The target is a bromodomain-containing protein from a bilaterian animal: MYSSYEYSYPHSKEQQPIDPEQLFMTLKNILQQVKSHAAAWPFQKPVDKCEAPDYYDHIKFPMDLKSMQDRLKNRYYVHKRIFTADMTRIFSNCRAYNDPDTEYYKCANTLEKFLHQKLKEFKLLD

The starting design is a 73-residue minibinder: GRTRRELRRQIRVVKREIRRLARGILQREAQWEQVPPNSAAGRALEAEIDELIDQLFRAYHLLERLREELRAQ

The site combines helices and loops. Target residues F61, Y76, V78, H79 and I82 offer rings and nonpolar surface, among the charged R71, R81, D86 and R89. The binder's first helix starts out against target V78 and H79, while its second runs from target R81 across to F61 and R71. All structures and binding outcomes here come from computation, not measurement.

Trial 1 makes F57→W and E64→Q in the binder's second helix, and the variant is predicted to bind much more weakly than the start. Binder F57 originally rests against target F61 and R89, and E64 forms a salt bridge with target R71. The variant cannot be placed reliably, so its contacts are unknown. Tryptophan needs more room and glutamine lacks the charge for a salt bridge, so either could be responsible.

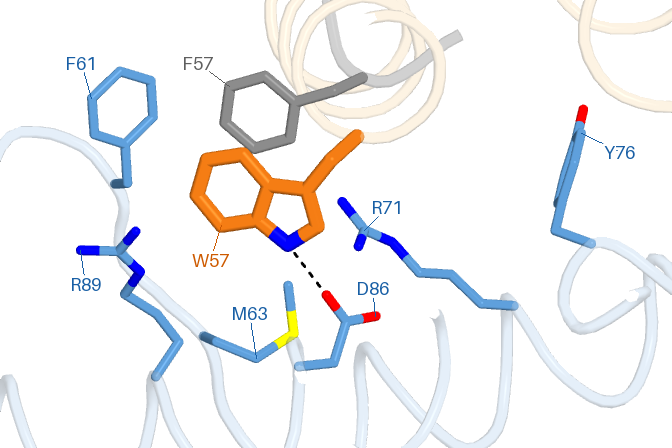
Binder F57→W, with the old side chain gray, the new one orange, and target F61, R71 and R89 among the residues in blue. Dashes in these pictures mark polar contacts in a single prediction; a bond that most other predictions lack is treated as absent in the text.

Trial 2 pairs F57→V with Y60→K and comes out far behind in the prediction. Both mutations remove a ring from the second helix, where Y60 lies against target R71 and Y76. No dependable pose emerges. Valine may be too short to reach target F61, and lysine may be repelled by target R71, but the trial cannot separate these effects.

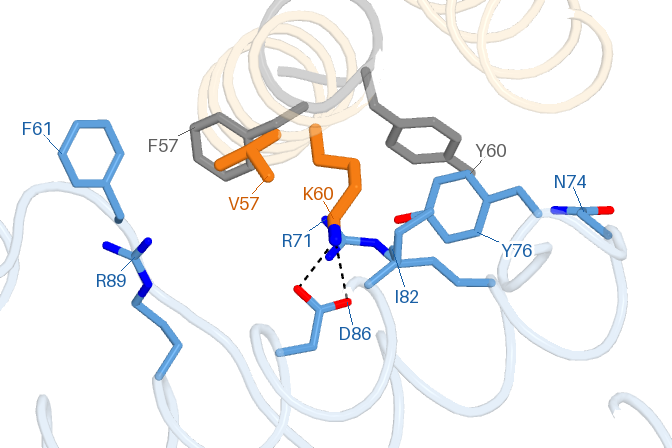
Binder F57→V and Y60→K, with target F61, R71, Y76 and R89.

In trial 3, F57→L alone leaves the design much less likely to bind, by the model. The packing against target F61 and R89 gives way to an uncertain placement of the whole binder. Since leucine is also hydrophobic, this suggests that shape matters: a flat ring can lie against another ring or an arginine in a way that a branched chain cannot.

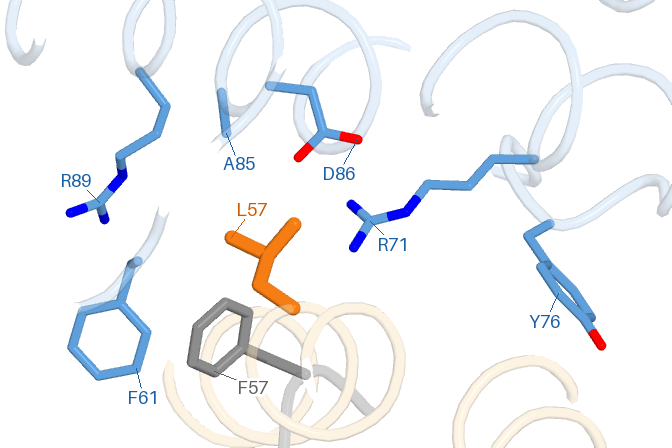
Binder F57→L, with target F61, Y76, A85 and R89.

With I49→H and F57→Q, trial 4 is predicted to bind far more weakly. In the starting design, I49 on the second helix only grazes target H79, while the variant has no trustworthy pose. Trading the F57 ring for a polar amide seems the likelier cause, given trial 3, though the histidine may contribute.

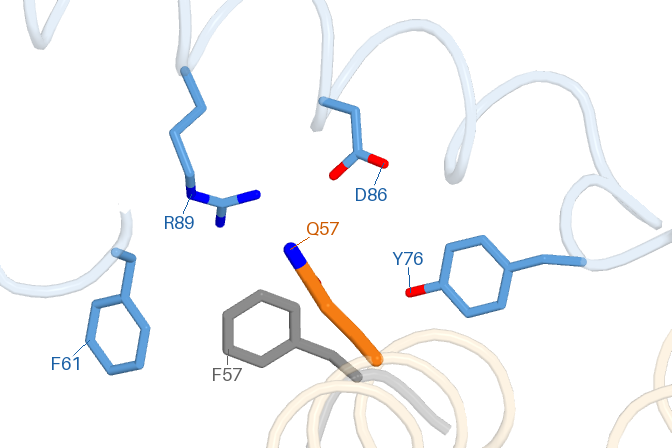
Binder F57→Q, overlaid on the earlier design's pose, with target F61, Y76, D86 and R89.

Trial 5 combines I53→E and Y60→F, and the prediction puts it far behind. Binder I53, on the second helix, nestles among target H79, R81 and I82, and Y60 meets target R71 and Y76. Again the model settles on no clear arrangement. Partly burying a glutamate could be costly even beside an arginine, but the loss of the tyrosine hydroxyl cannot be excluded as a cause.

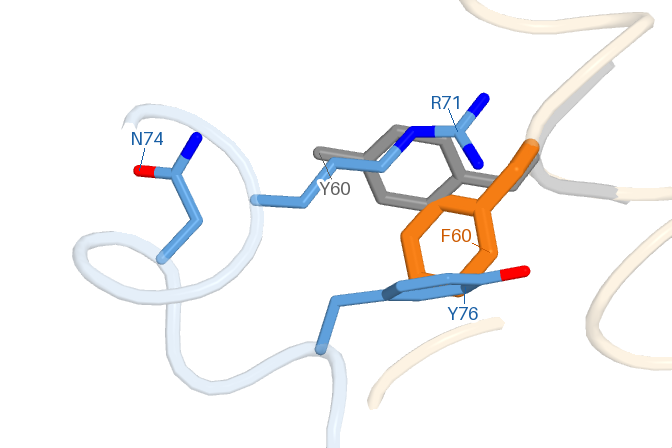
Binder Y60→F, overlaid on the earlier design's pose, with target R71, N74 and Y76.

Trial 6 makes W32→L in the first helix, and this variant is predicted to bind more tightly. The tryptophan has no consistent target contact, and the leucine merely brushes target R81, but the binder shifts. Its E29 gains a salt bridge with target R81, L56 meets target I82, and F57 reaches target M63. Meanwhile, binder A22 and I25 ease off target V78, and L26 leaves target P20. The benefit probably comes from this repositioning more than from leucine's own contact. W32→L is carried forward in the best design so far.

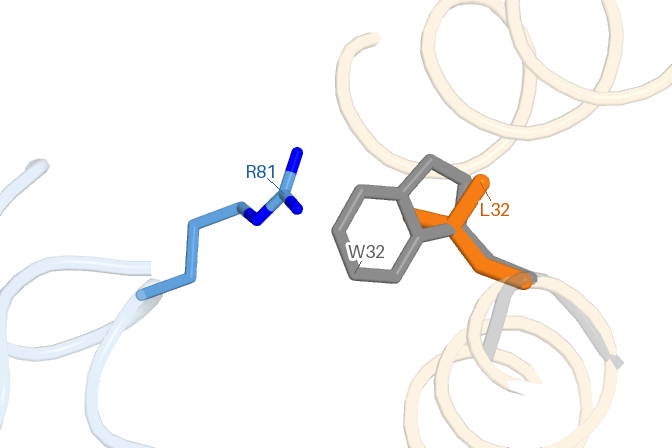
Binder W32→L beside target R81, with the old binder overlaid on the new pose.

Trial 7 adds F57→H to that design, which becomes much less likely to bind, by the model. Before the mutation, F57 is surrounded by target F61, M63, R71, D86 and R89; afterward, no reliable pose is found. Histidine keeps a flat ring, but a smaller and more polar one, so flatness alone appears insufficient.

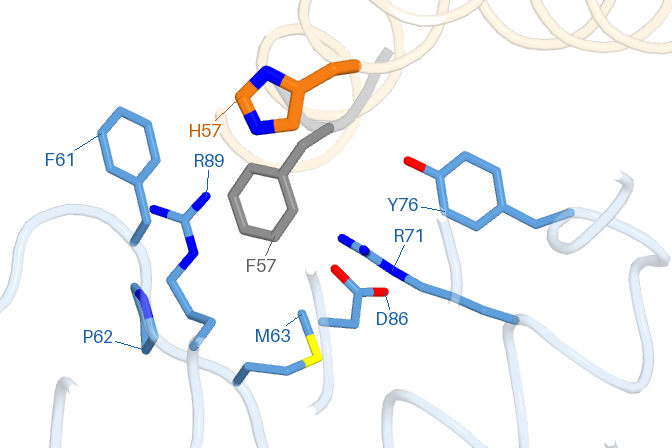
Binder F57→H, with target F61, M63, R71, D86 and R89.

A22→N, the first-helix mutation of trial 8, comes out far behind in the prediction. Alanine only skims target V78, whereas asparagine presses against it and the binder moves. Binder I25 and L26 regain their starting contacts with target V78 and P20, and E33 makes a backbone hydrogen bond with target Y9. However, E29 loses target H79 and R81, and F57 loses target F61. The larger, polar side chain may push the binder into a poorer arrangement, despite the added contacts.

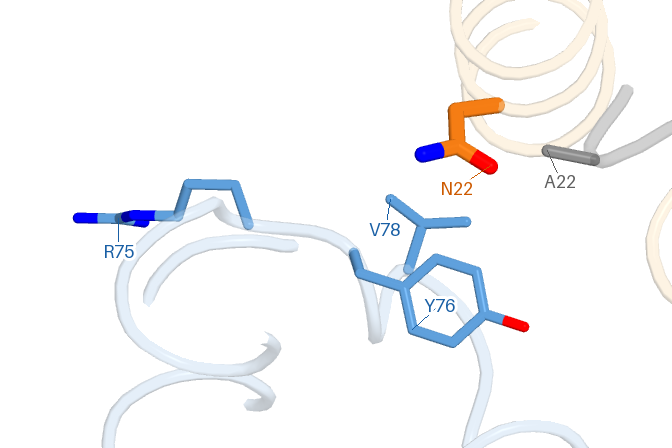
Binder A22→N, with target R75, Y76 and V78.

Trial 9 introduces H61→L in the second helix, and predicted binding is much weaker. Both side chains touch target F61, but the pose changes. Binder F57 slips away from target F61, M63 and D86 toward A85, while A22 returns to target V78 and D50 pairs with target R81. A ring at binder position 61 may help keep F57 seated, one helical turn away.

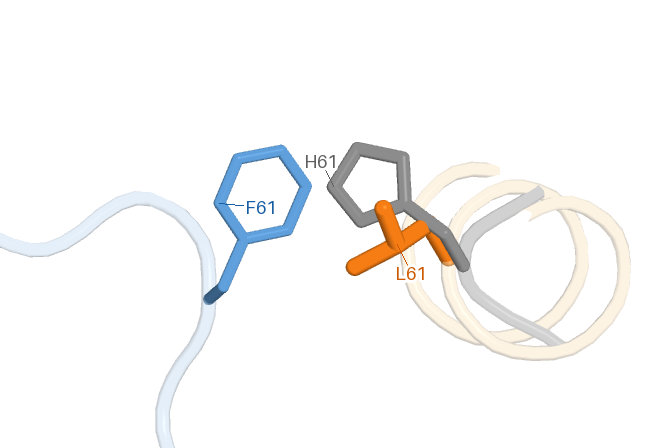
Binder H61→L beside target F61, with the old binder overlaid on the new pose.

In trial 10, E46→R on the second helix comes out ahead in the prediction. Glutamate makes only glancing contact with target R81. Arginine lies against that residue and forms a salt bridge with target D126, while binder F57 loses contact with target D86. Bringing positive charges together looks unfavorable, but arginines can stack, and the nearby aspartate may offset the repulsion. E46→R joins W32→L in the best design so far.

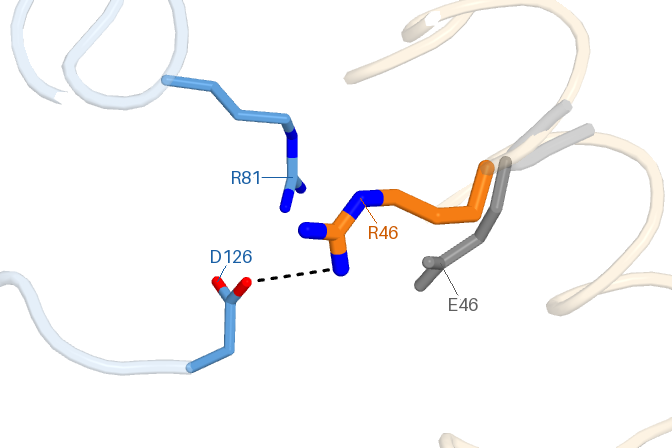
Binder E46→R, with target R81 and D126.

Trial 11 repeats F57→H on this updated design, and the model rates it far less likely to bind. This time there is a pose to inspect. Where phenylalanine fits against target F61, M63, R71 and R89, histidine only grazes Y76 and D86. The binder shifts, its R58 leaves target F61, and its A22 and D50 resume their starting contacts. Histidine seems unable to fill the space that phenylalanine occupies.

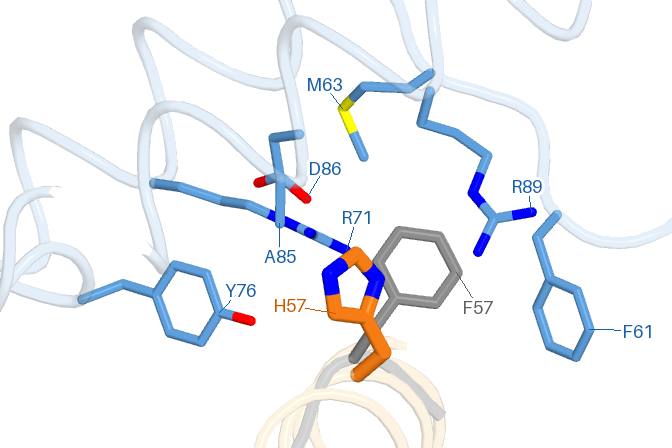
Binder F57→H, with target F61, M63, Y76, D86 and R89.

Trial 12 tests H61→R, which is predicted to bind much more weakly. Histidine sits against target F61, but the arginine variant cannot be positioned with confidence. As with leucine, the ring is lost, and the added positive charge may also suit the neighborhood of target K60 and R71 poorly.

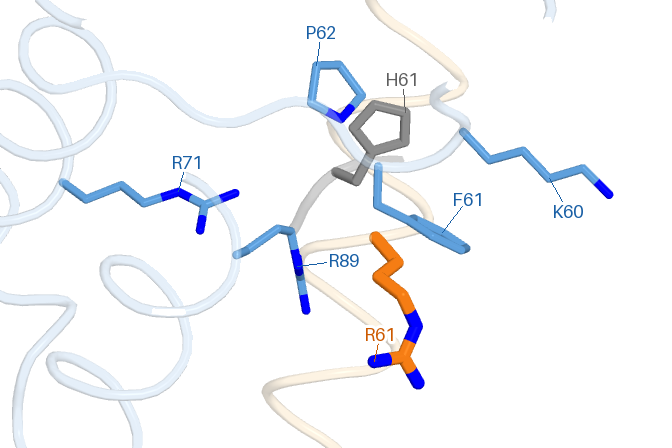
Binder H61→R, with target K60, F61, P62 and R71.

Trial 13 makes P36→Q in the binder's loop and R58→Y in its second helix, and the pair falls far behind in the prediction. Position 36 has no regular target contact before or after. R58 leans on target F61, which the tyrosine fails to do. The pose shifts, separating binder I25 from target I82, L26 from target H79, and E29 from target R81, while some starting contacts return. The lost arginine packing may be the cause, but removing a proline could also alter the loop and the set of the helices.

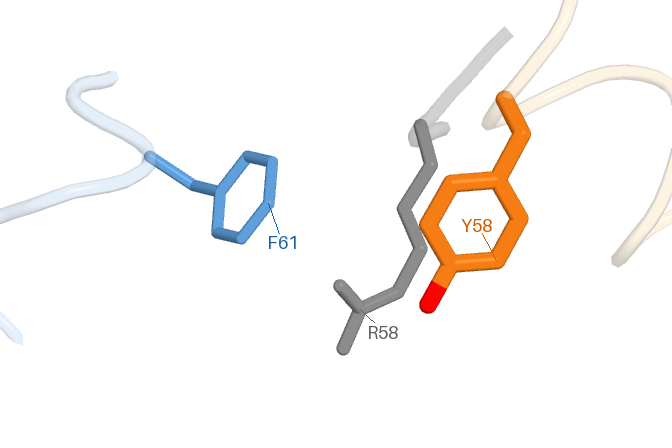
Binder R58→Y, with target F61.

Trial 14 brings together D54→E and H61→Y on the second helix, giving a design more likely to bind, by the model. Glutamate preserves the salt bridge that aspartate makes with target R89, using a longer side chain. Tyrosine keeps the contact with target F61 and extends to P62. This fits a preference for a ring at binder position 61, although neither mutation is tested alone and so neither can take the credit. Both enter the best design so far.

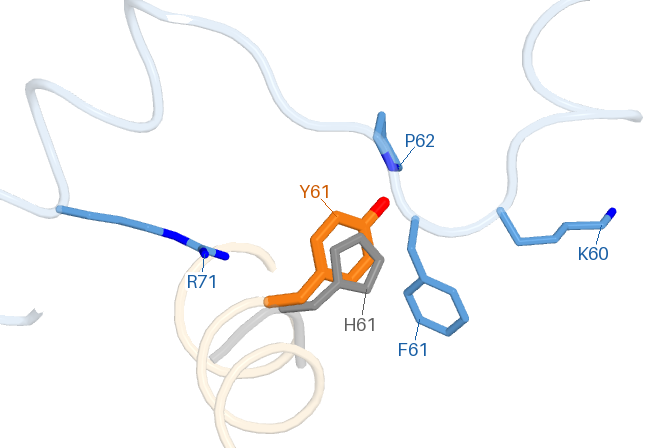
Binder H61→Y, with target K60, F61, P62 and R71.

For trial 15, E29→L and R58→H, predicted binding is far weaker. Leucine still touches target H79 but cannot make the salt bridge that E29 forms with target R81. Histidine retains the contact of position 58 with target F61, yet the binder moves and its L26 leaves target H79. The missing salt bridge is a plausible cause, as it also disappears in trials 8 and 13, but R58→H may share the blame.

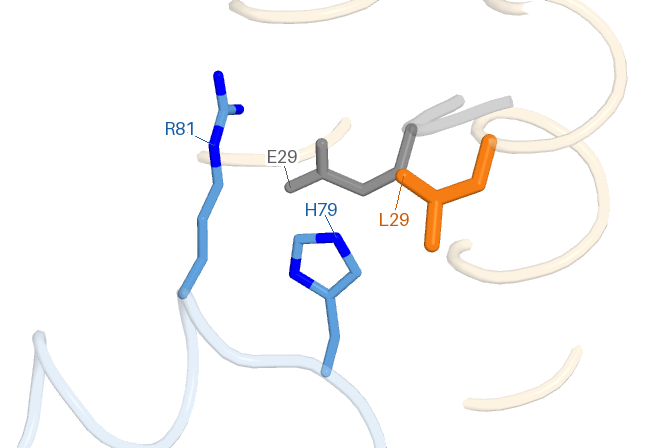
Binder E29→L, with target H79 and R81.

Trial 16 makes F57→D and comes out far behind in the prediction. Aspartate forms salt bridges with target R71 and R89 and a backbone hydrogen bond to Y76, and binder Y60 gains a hydrogen bond to target N74. Against this, the ring's packing on target F61 and M63 is gone, the new charge sits near target D86, and binder E54 loses its salt bridge with target R89. The new polar contacts apparently cannot repay these costs.

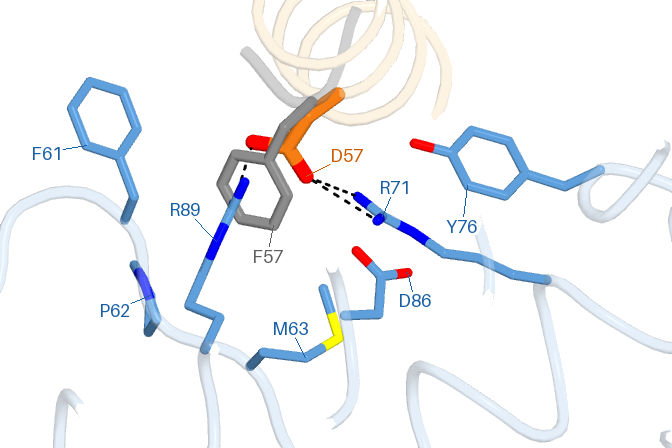
Binder F57→D, with target F61, M63, R71, Y76, D86 and R89.

The best design overall comes from trial 14, carries W32→L, E46→R, D54→E and H61→Y, and is predicted to bind much more tightly than the start, with a confidently modelled interface: GRTRRELRRQIRVVKREIRRLARGILQREAQLEQVPPNSAAGRALRAEIDELIEQLFRAYYLLERLREELRAQ

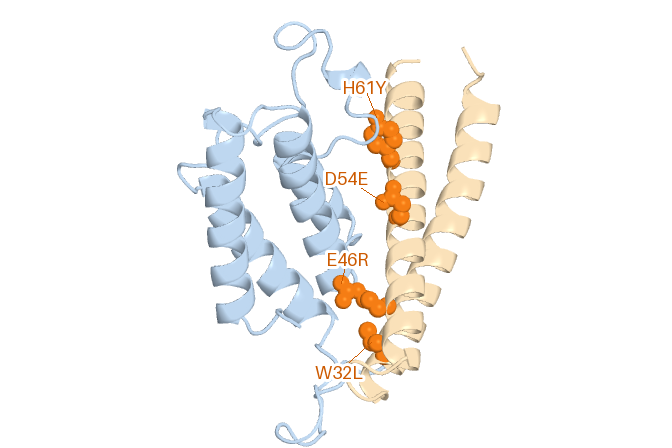
The final complex, with the target pale blue, the binder pale orange, and side chains that differ from the start as orange spheres.

The predictions favor a binder whose second helix presents a nonpolar, aromatic face. Central to it is phenylalanine at position 57, against target F61, M63, R71 and R89. Leucine, histidine and aspartate each fall far behind there, as do tryptophan, valine and glutamine in paired mutations. Binder position 61 does best with a ring against target F61, either histidine or tyrosine, and poorly with leucine or arginine. Binder I53 and L56 cover target I82, Y60 lies against target R71 and Y76, and R58 flanks target F61, though none of these is tested alone.

Around that face, the favored design sets acidic side chains opposite the target's arginines: binder E29 with R81, E54 with R89, and E64 with R71. On the first helix, I25 and L26 add nonpolar contact with target V78, H79 and I82. The model prefers leucine to tryptophan at binder position 32, and arginine to glutamate at 46, where contact with target R81 persists in the final design although the salt bridge to D126 is no longer evident. It disfavors asparagine in place of the small A22, and more broadly any change tried that draws binder F57 away from target F61 or binder E29 away from target R81, even when new contacts appear elsewhere.